Researcher: The target is an NADH-dependent flavin reductase: MPGVLQQTKTPAPRPRPIPHAEGVSNDEFRGALARLAAGVVLITAQEPPLDENGRGEDVGMTATAFMSVSLDPPLVMVSLRNDSRMDDLLSEQPLWAVSVLAESQRHVAGRFAMKGRISDRLLFEDIPYTRGEVTAAPLIGGALATLECRTEQRVVAGDHTLVIGRVLSAALPSGDGSPLTYFRGRYRQLG

The starting design is a 65-residue minibinder: MELDENLTYSEIYNKFLDFVFEEKTEEQYELAKYYKDRKDEKTSELMKVIYDYIEENGTKEMLDI

Folding the sequences together gives this model.
Amino acid sequence: MPGVLQQTKTPAPRPRPIPHAEGVSNDEFRGALARLAAGVVLITAQEPPLDENGRGEDVGMTATAFMSVSLDPPLVMVSLRNDSRMDDLLSEQPLWAVSVLAESQRHVAGRFAMKGRISDRLLFEDIPYTRGEVTAAPLIGGALATLECRTEQRVVAGDHTLVIGRVLSAALPSGDGSPLTYFRGRYRQLG
Amino acid sequence: MELDENLTYSEIYNKFLDFVFEEKTEEQYELAKYYKDRKDEKTSELMKVIYDYIEENGTKEMLDI
């Protein structure tokens, strides 16, 4: 016996409104992403000299928004705030370096993460480094790995710019070591 | 807290960063107060950075992208 009472027309469902159509709040975003454990790198570069008698200043910036992109060609990327000194510098010249920080280097990471006015020249005076042969950028002594990069592409993405670099040189200055990690807003050791 | 008049600029910076990492806001203030009158250039620059941090960002995440 067919049931006569149950053939109600269901209107096509309206698309549900997308909650937070513009995106999550800053706090929601930071909270979620803080649970993604990340390695910690120092991005370094040298500014062009300001006068004929000087050398350019060294610039450094701690980052966790760093990843490999491609094997062939060998590409990496870093995400830089559009108002950072590093983004300004890399818009003017393409050479930069990456130092993958060891667990013992959390103070280095902390110094270059602060949004302060202390000059990077003063910061670099206390930190052992060598000079990259390809980039002239500081390569942090004791780092687990160092990369020297040339910018391949820049992509503006909201309030950041993705800087995609071709890796021209790679080294492992510290043979064994544990990485510095960043998790839930804290520098951690692996293990 | 082991604050010492003989600590170097670098040792002071590292202690401050440890207090930041550990979210010890009162200790950040006490460190700034203890060293506020140091005259050497590096420590004077550091104190400006520390006071600005305490005023604006005492609980903010250190790492910023």

Where does it sit?

Modeller: Its first helix lies against target R106, H107, G110, R111 and M114. Its third helix meets target I118, L122 and E125, and its tail reaches target R81, K115 and Y182. Every structure and binding outcome here is computed rather than measured.

Researcher: Does Y13F+M62F make it a weaker binder?

Modeller: Yes, much weaker in prediction. Binder Y13 rests against target R111, M114 and L123, and binder M62 against target G110 and M114. The candidate has no reliable placement, so neither substitution can be singled out.

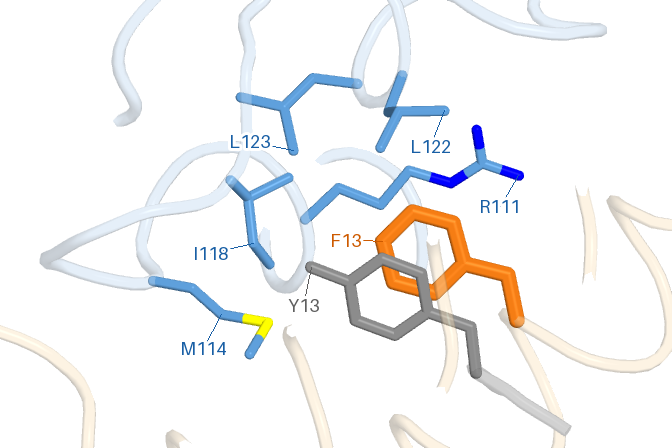
Y13F near target R111, M114 and L123, with the old side chain gray, the new one orange and target residues blue. Dashes in these pictures mark polar contacts in a single prediction; the description keeps to bonds found in a majority of the models.

Researcher: M62F+L63E: keep or toss?

Modeller: Toss; predicted binding worsens. Binder L63 lies against target T62, T64 and Y182, where a charged glutamate may be a poor replacement. The pose is uncertain, though, and M62F could contribute.

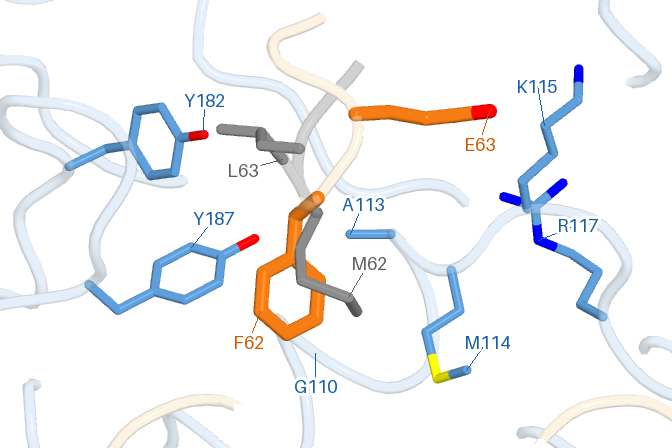
M62F+L63E near target M114, K115 and Y182.

Researcher: Is the effect of Y13Q+E22L positive, negative or null?

Modeller: Strongly negative in the model, with no dependable pose. Binder E22 only grazes target R106, so losing the ring at 13, beside target M114 and L123, is the likelier cause.

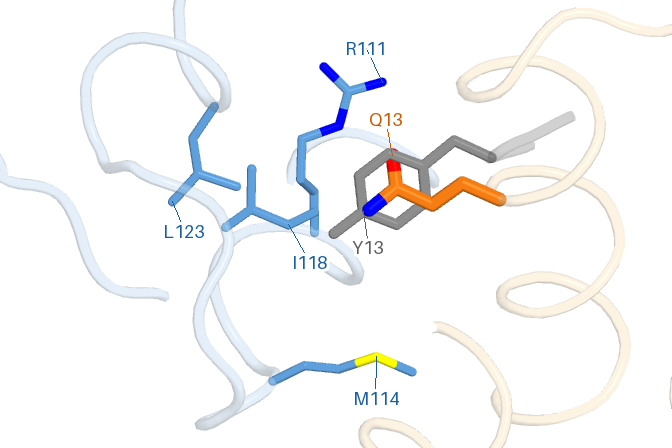
Y13Q near target R111, M114 and L123.

Researcher: How's binding affected by E23R+E45P?

Modeller: It is predicted to fall sharply, and the placement is unresolved. Arginine reverses the charge behind binder E23's salt bridge to target R186. Proline may distort the third helix where it meets target I118.

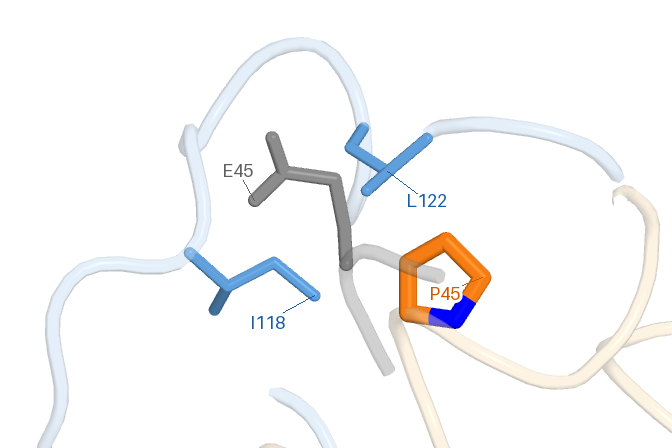
E45P near target I118 and L122.

Researcher: Does Y13P+I65A weaken binding?

Modeller: Yes, severely by prediction, leaving no trustworthy pose. Proline removes the ring at 13 and probably disrupts the first helix. Binder I65 hydrogen-bonds to target H160 through its backbone, which alanine could also do.

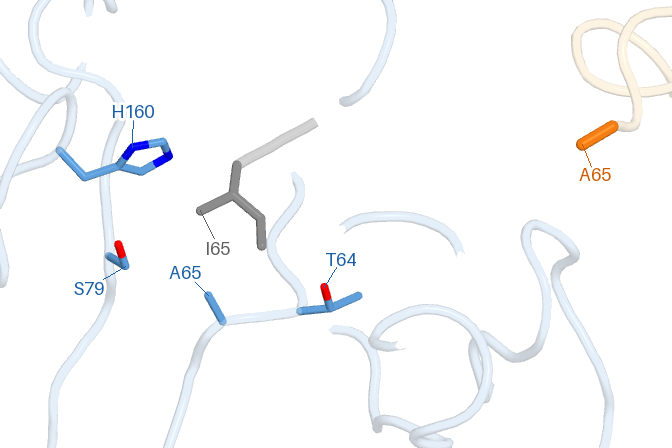
I65A, laid onto the earlier design's pose, near target T64, S79 and H160.

Researcher: Keep L3F or toss it?

Modeller: Keep; predicted binding improves, making this the current lead. Neither residue at this loop position steadily touches the target. Elsewhere, binder M62 gains contact with target A113 and binder D64 packs closer to target R81, while binder S10 loses a hydrogen bond to target R111. Any effect seems indirect.

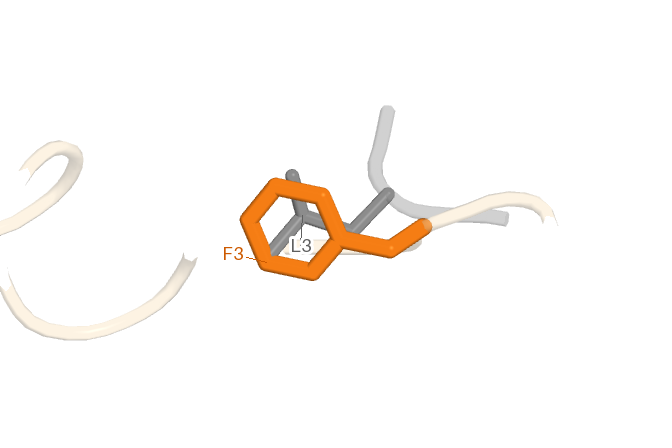
L3F, with no target residue close enough to draw.

Researcher: Y53A+M62I: positive, negative or null?

Modeller: Positive in prediction, so both enter the current lead. Binder position 53 gives up target M114, and position 62 trades its packing for a backbone hydrogen bond with target K115. The pose shifts: binder E45 forms a salt bridge with target R121, L46 meets target I118, and S10 regains its bond. That repositioning may outweigh the lost packing.

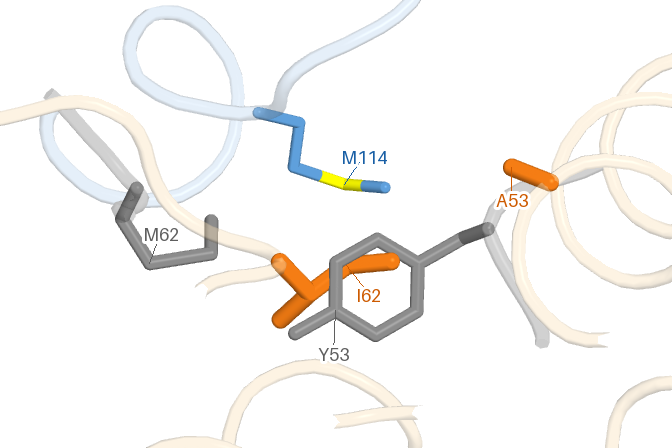
Y53A+M62I near target M114, with the old binder laid onto the new pose.

Researcher: What does L17N+E45A+L46E do to binding?

Modeller: Modelled binding drops steeply, and no pose is convincing. Binder L17 nestles among target H107, G110, R111 and M114, and binder L46 covers target I118. Both turn polar, probably costing hydrophobic contact, while alanine cannot keep the salt bridge to target R121.

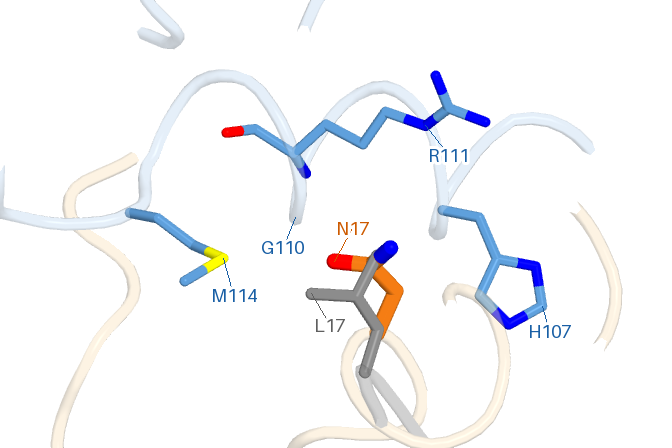
L17N, laid onto the earlier design's pose, near target H107, G110, R111 and M114.

Researcher: Is the binder weaker with L17V+L46T?

Modeller: Yes, weaker as computed. Binder V17 still touches target H107 and G110 but no longer reaches R111 or M114, while binder T46 retains target I118. Leucine's length seems useful at 17, though contacts also shift elsewhere, and binder E23 loses its salt bridge to target R186.

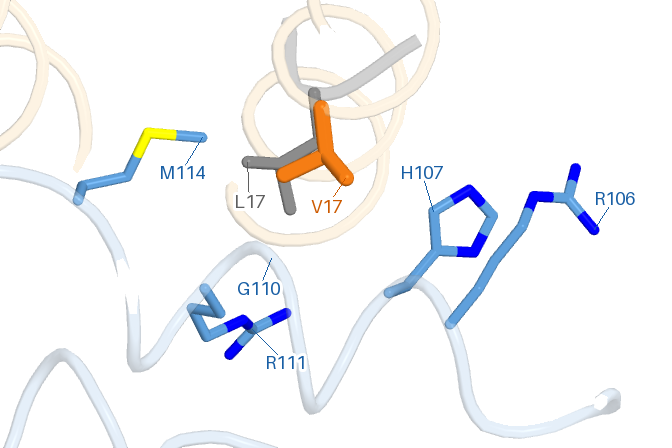
L17V near target H107, G110, R111 and M114.

Researcher: N14E+I62F: keep or toss?

Modeller: Toss; predicted binding is far worse, with the placement in doubt. Binder N14 sits against target H107, where a longer, charged side chain may fit badly. Binder I62 holds target K115 through its backbone, so that contact doesn't explain the drop.

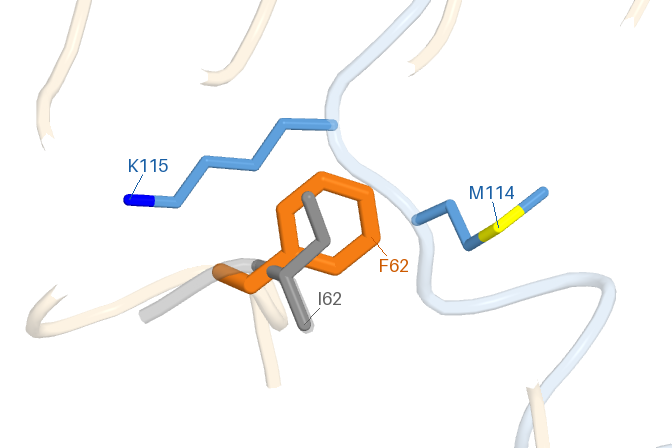
I62F near target M114 and K115.

Researcher: Is Y13F+I62M positive, negative or null?

Modeller: Positive, the model says, and this becomes the current lead. In the shifted pose binder Y13 touches only target R111, whereas F13 also reaches M114 and L123. Shedding the hydroxyl may let the ring settle against those nonpolar side chains. The restored M62 keeps the backbone bond to target K115. Y13F fared badly alongside M62F, so its context evidently matters.

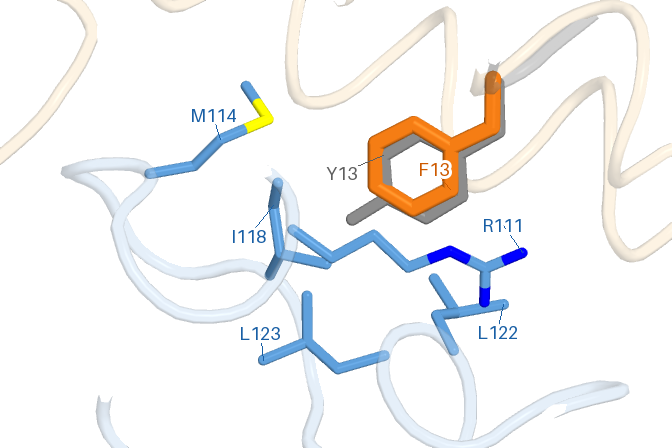
Y13F near target R111, M114 and L123.

Researcher: How's binding affected by E22D+V49I+M62F?

Modeller: Hardly at all in prediction, so the current lead stays. Binder D22 brushes target R186, and I49 meets target I118 as valine does. Binder F62 keeps its backbone bond and adds contact with target M114. Phenylalanine is tolerated here, despite its earlier appearances in weaker candidates.

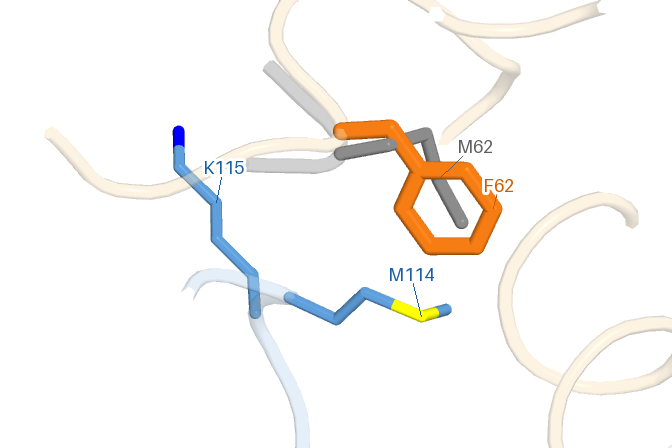
M62F near target M114 and K115.

Researcher: Does K42R+L46N+E61K make it weaker?

Modeller: Yes, predicted to be far weaker, without a credible pose. Arginine preserves binder K42's charge, which pairs with target E125, but asparagine puts a polar group by target I118. Binder E61 forms salt bridges with target R30 and K115, both of which would likely repel lysine.

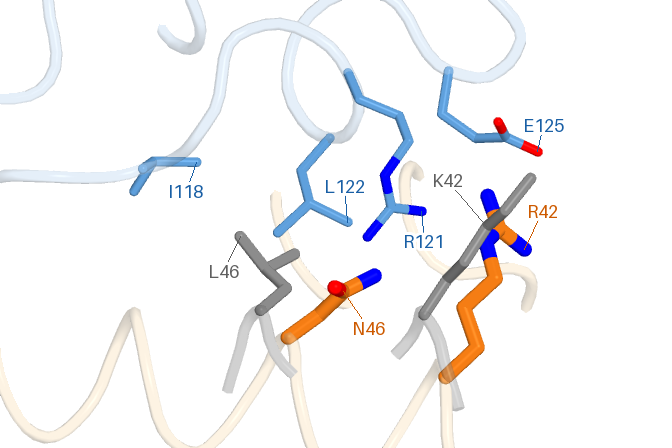
K42R+L46N, laid onto the earlier design's pose, near target I118, R121 and E125.

Researcher: Keep or toss I65Y?

Modeller: Either; predicted binding is essentially unchanged, and the current lead retains isoleucine. Both side chains lean on target Y182, so the ring appears to add little at the tail's tip.

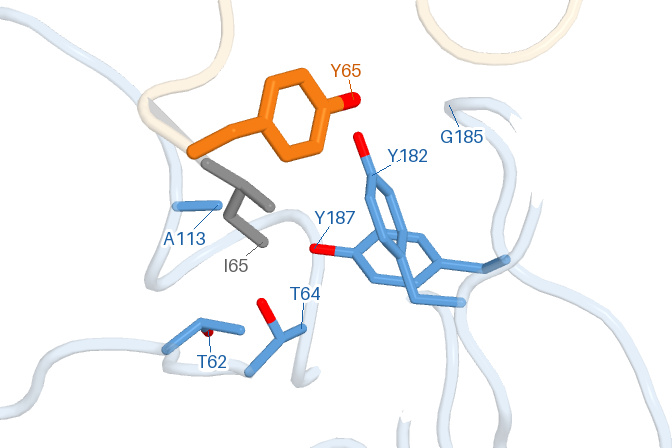
I65Y near target Y182 and Y187.

Researcher: Is V49I+A53Y+N57Y positive, negative or null?

Modeller: Positive as modelled, and all three join the current lead. Binder A53 makes no steady contact, whereas the restored tyrosine lies against target K115 and G116. Binder I49 only skims target I118 and L122, a looser contact than valine's with I118, and position 57 stays clear of the target. Y53 is the plausible contributor, but it isn't tested alone.

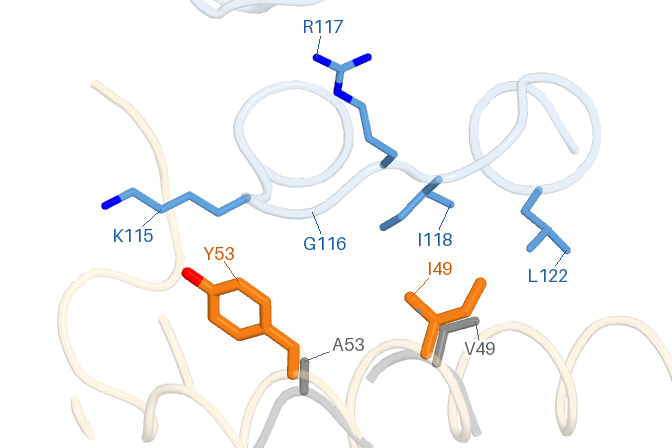
V49I+A53Y near target K115, G116 and I118.

Researcher: How's binding affected by Y9F+F13R+E45D?

Modeller: Predicted binding suffers greatly, and the pose becomes unreliable. Binder Y9 loses the hydroxyl that bonds to target L122's backbone. Arginine at 13 brings positive charge beside target R111, and the shorter aspartate may not reach target R121. Any of these could matter.

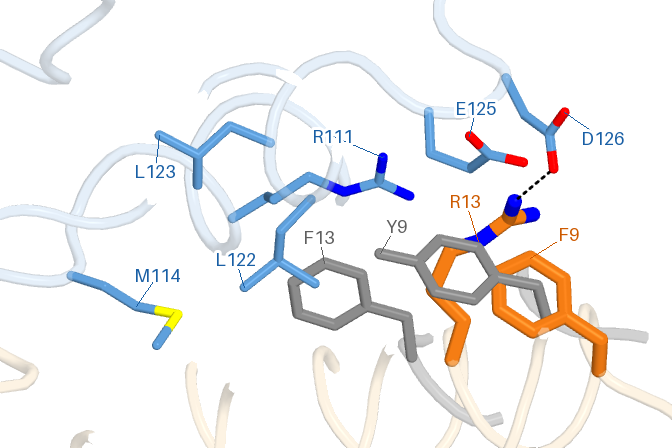
Y9F+F13R near target R111, M114, L122 and L123.

Researcher: Which design comes out best overall?

Modeller: The one carrying L3F+Y13F+V49I+N57Y, with Y53 and M62 back as they began. Its predicted binding is far better than the start's, and its modelled interface is confident: MEFDENLTYSEIFNKFLDFVFEEKTEEQYELAKYYKDRKDEKTSELMKIIYDYIEEYGTKEMLDI

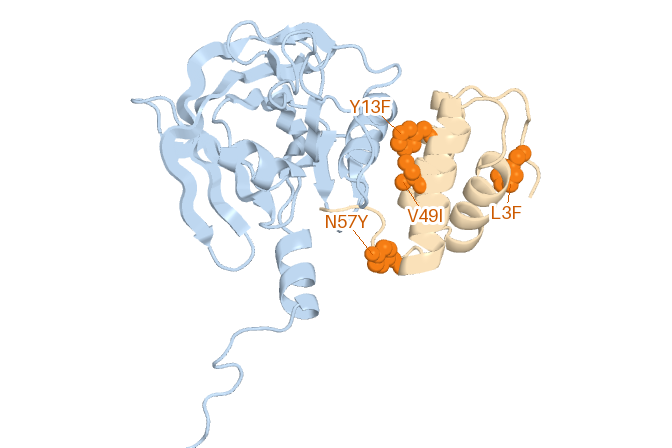
The final complex, with the target pale blue, the binder pale orange and side chains that differ from the start as orange spheres.

Researcher: What does this target want from a binder?

Modeller: The predictions favor a nonpolar core around target M114, made of binder F13, F16, L17 and I50. Binder F21 covers target H107 and Y187, L46 meets target I118, and Y53 lies on the target's K115–G116 loop.

Around that core they favor matched charges: binder D18 with target R106, K42 with target E125, E45 with target R121, E61 with target R30 and K115, and D64 with target R81. Binder Y9 and S10 supply hydrogen bonds. Position 62 binds through its backbone and takes several hydrophobic side chains in some contexts, while 65 accepts isoleucine or tyrosine.

They disfavor helical prolines, losing the ring at 13, shortening L17, polar residues at 17, 46 or 63, and reversing paired charges. Those warnings come from combined substitutions, so each remains an inference.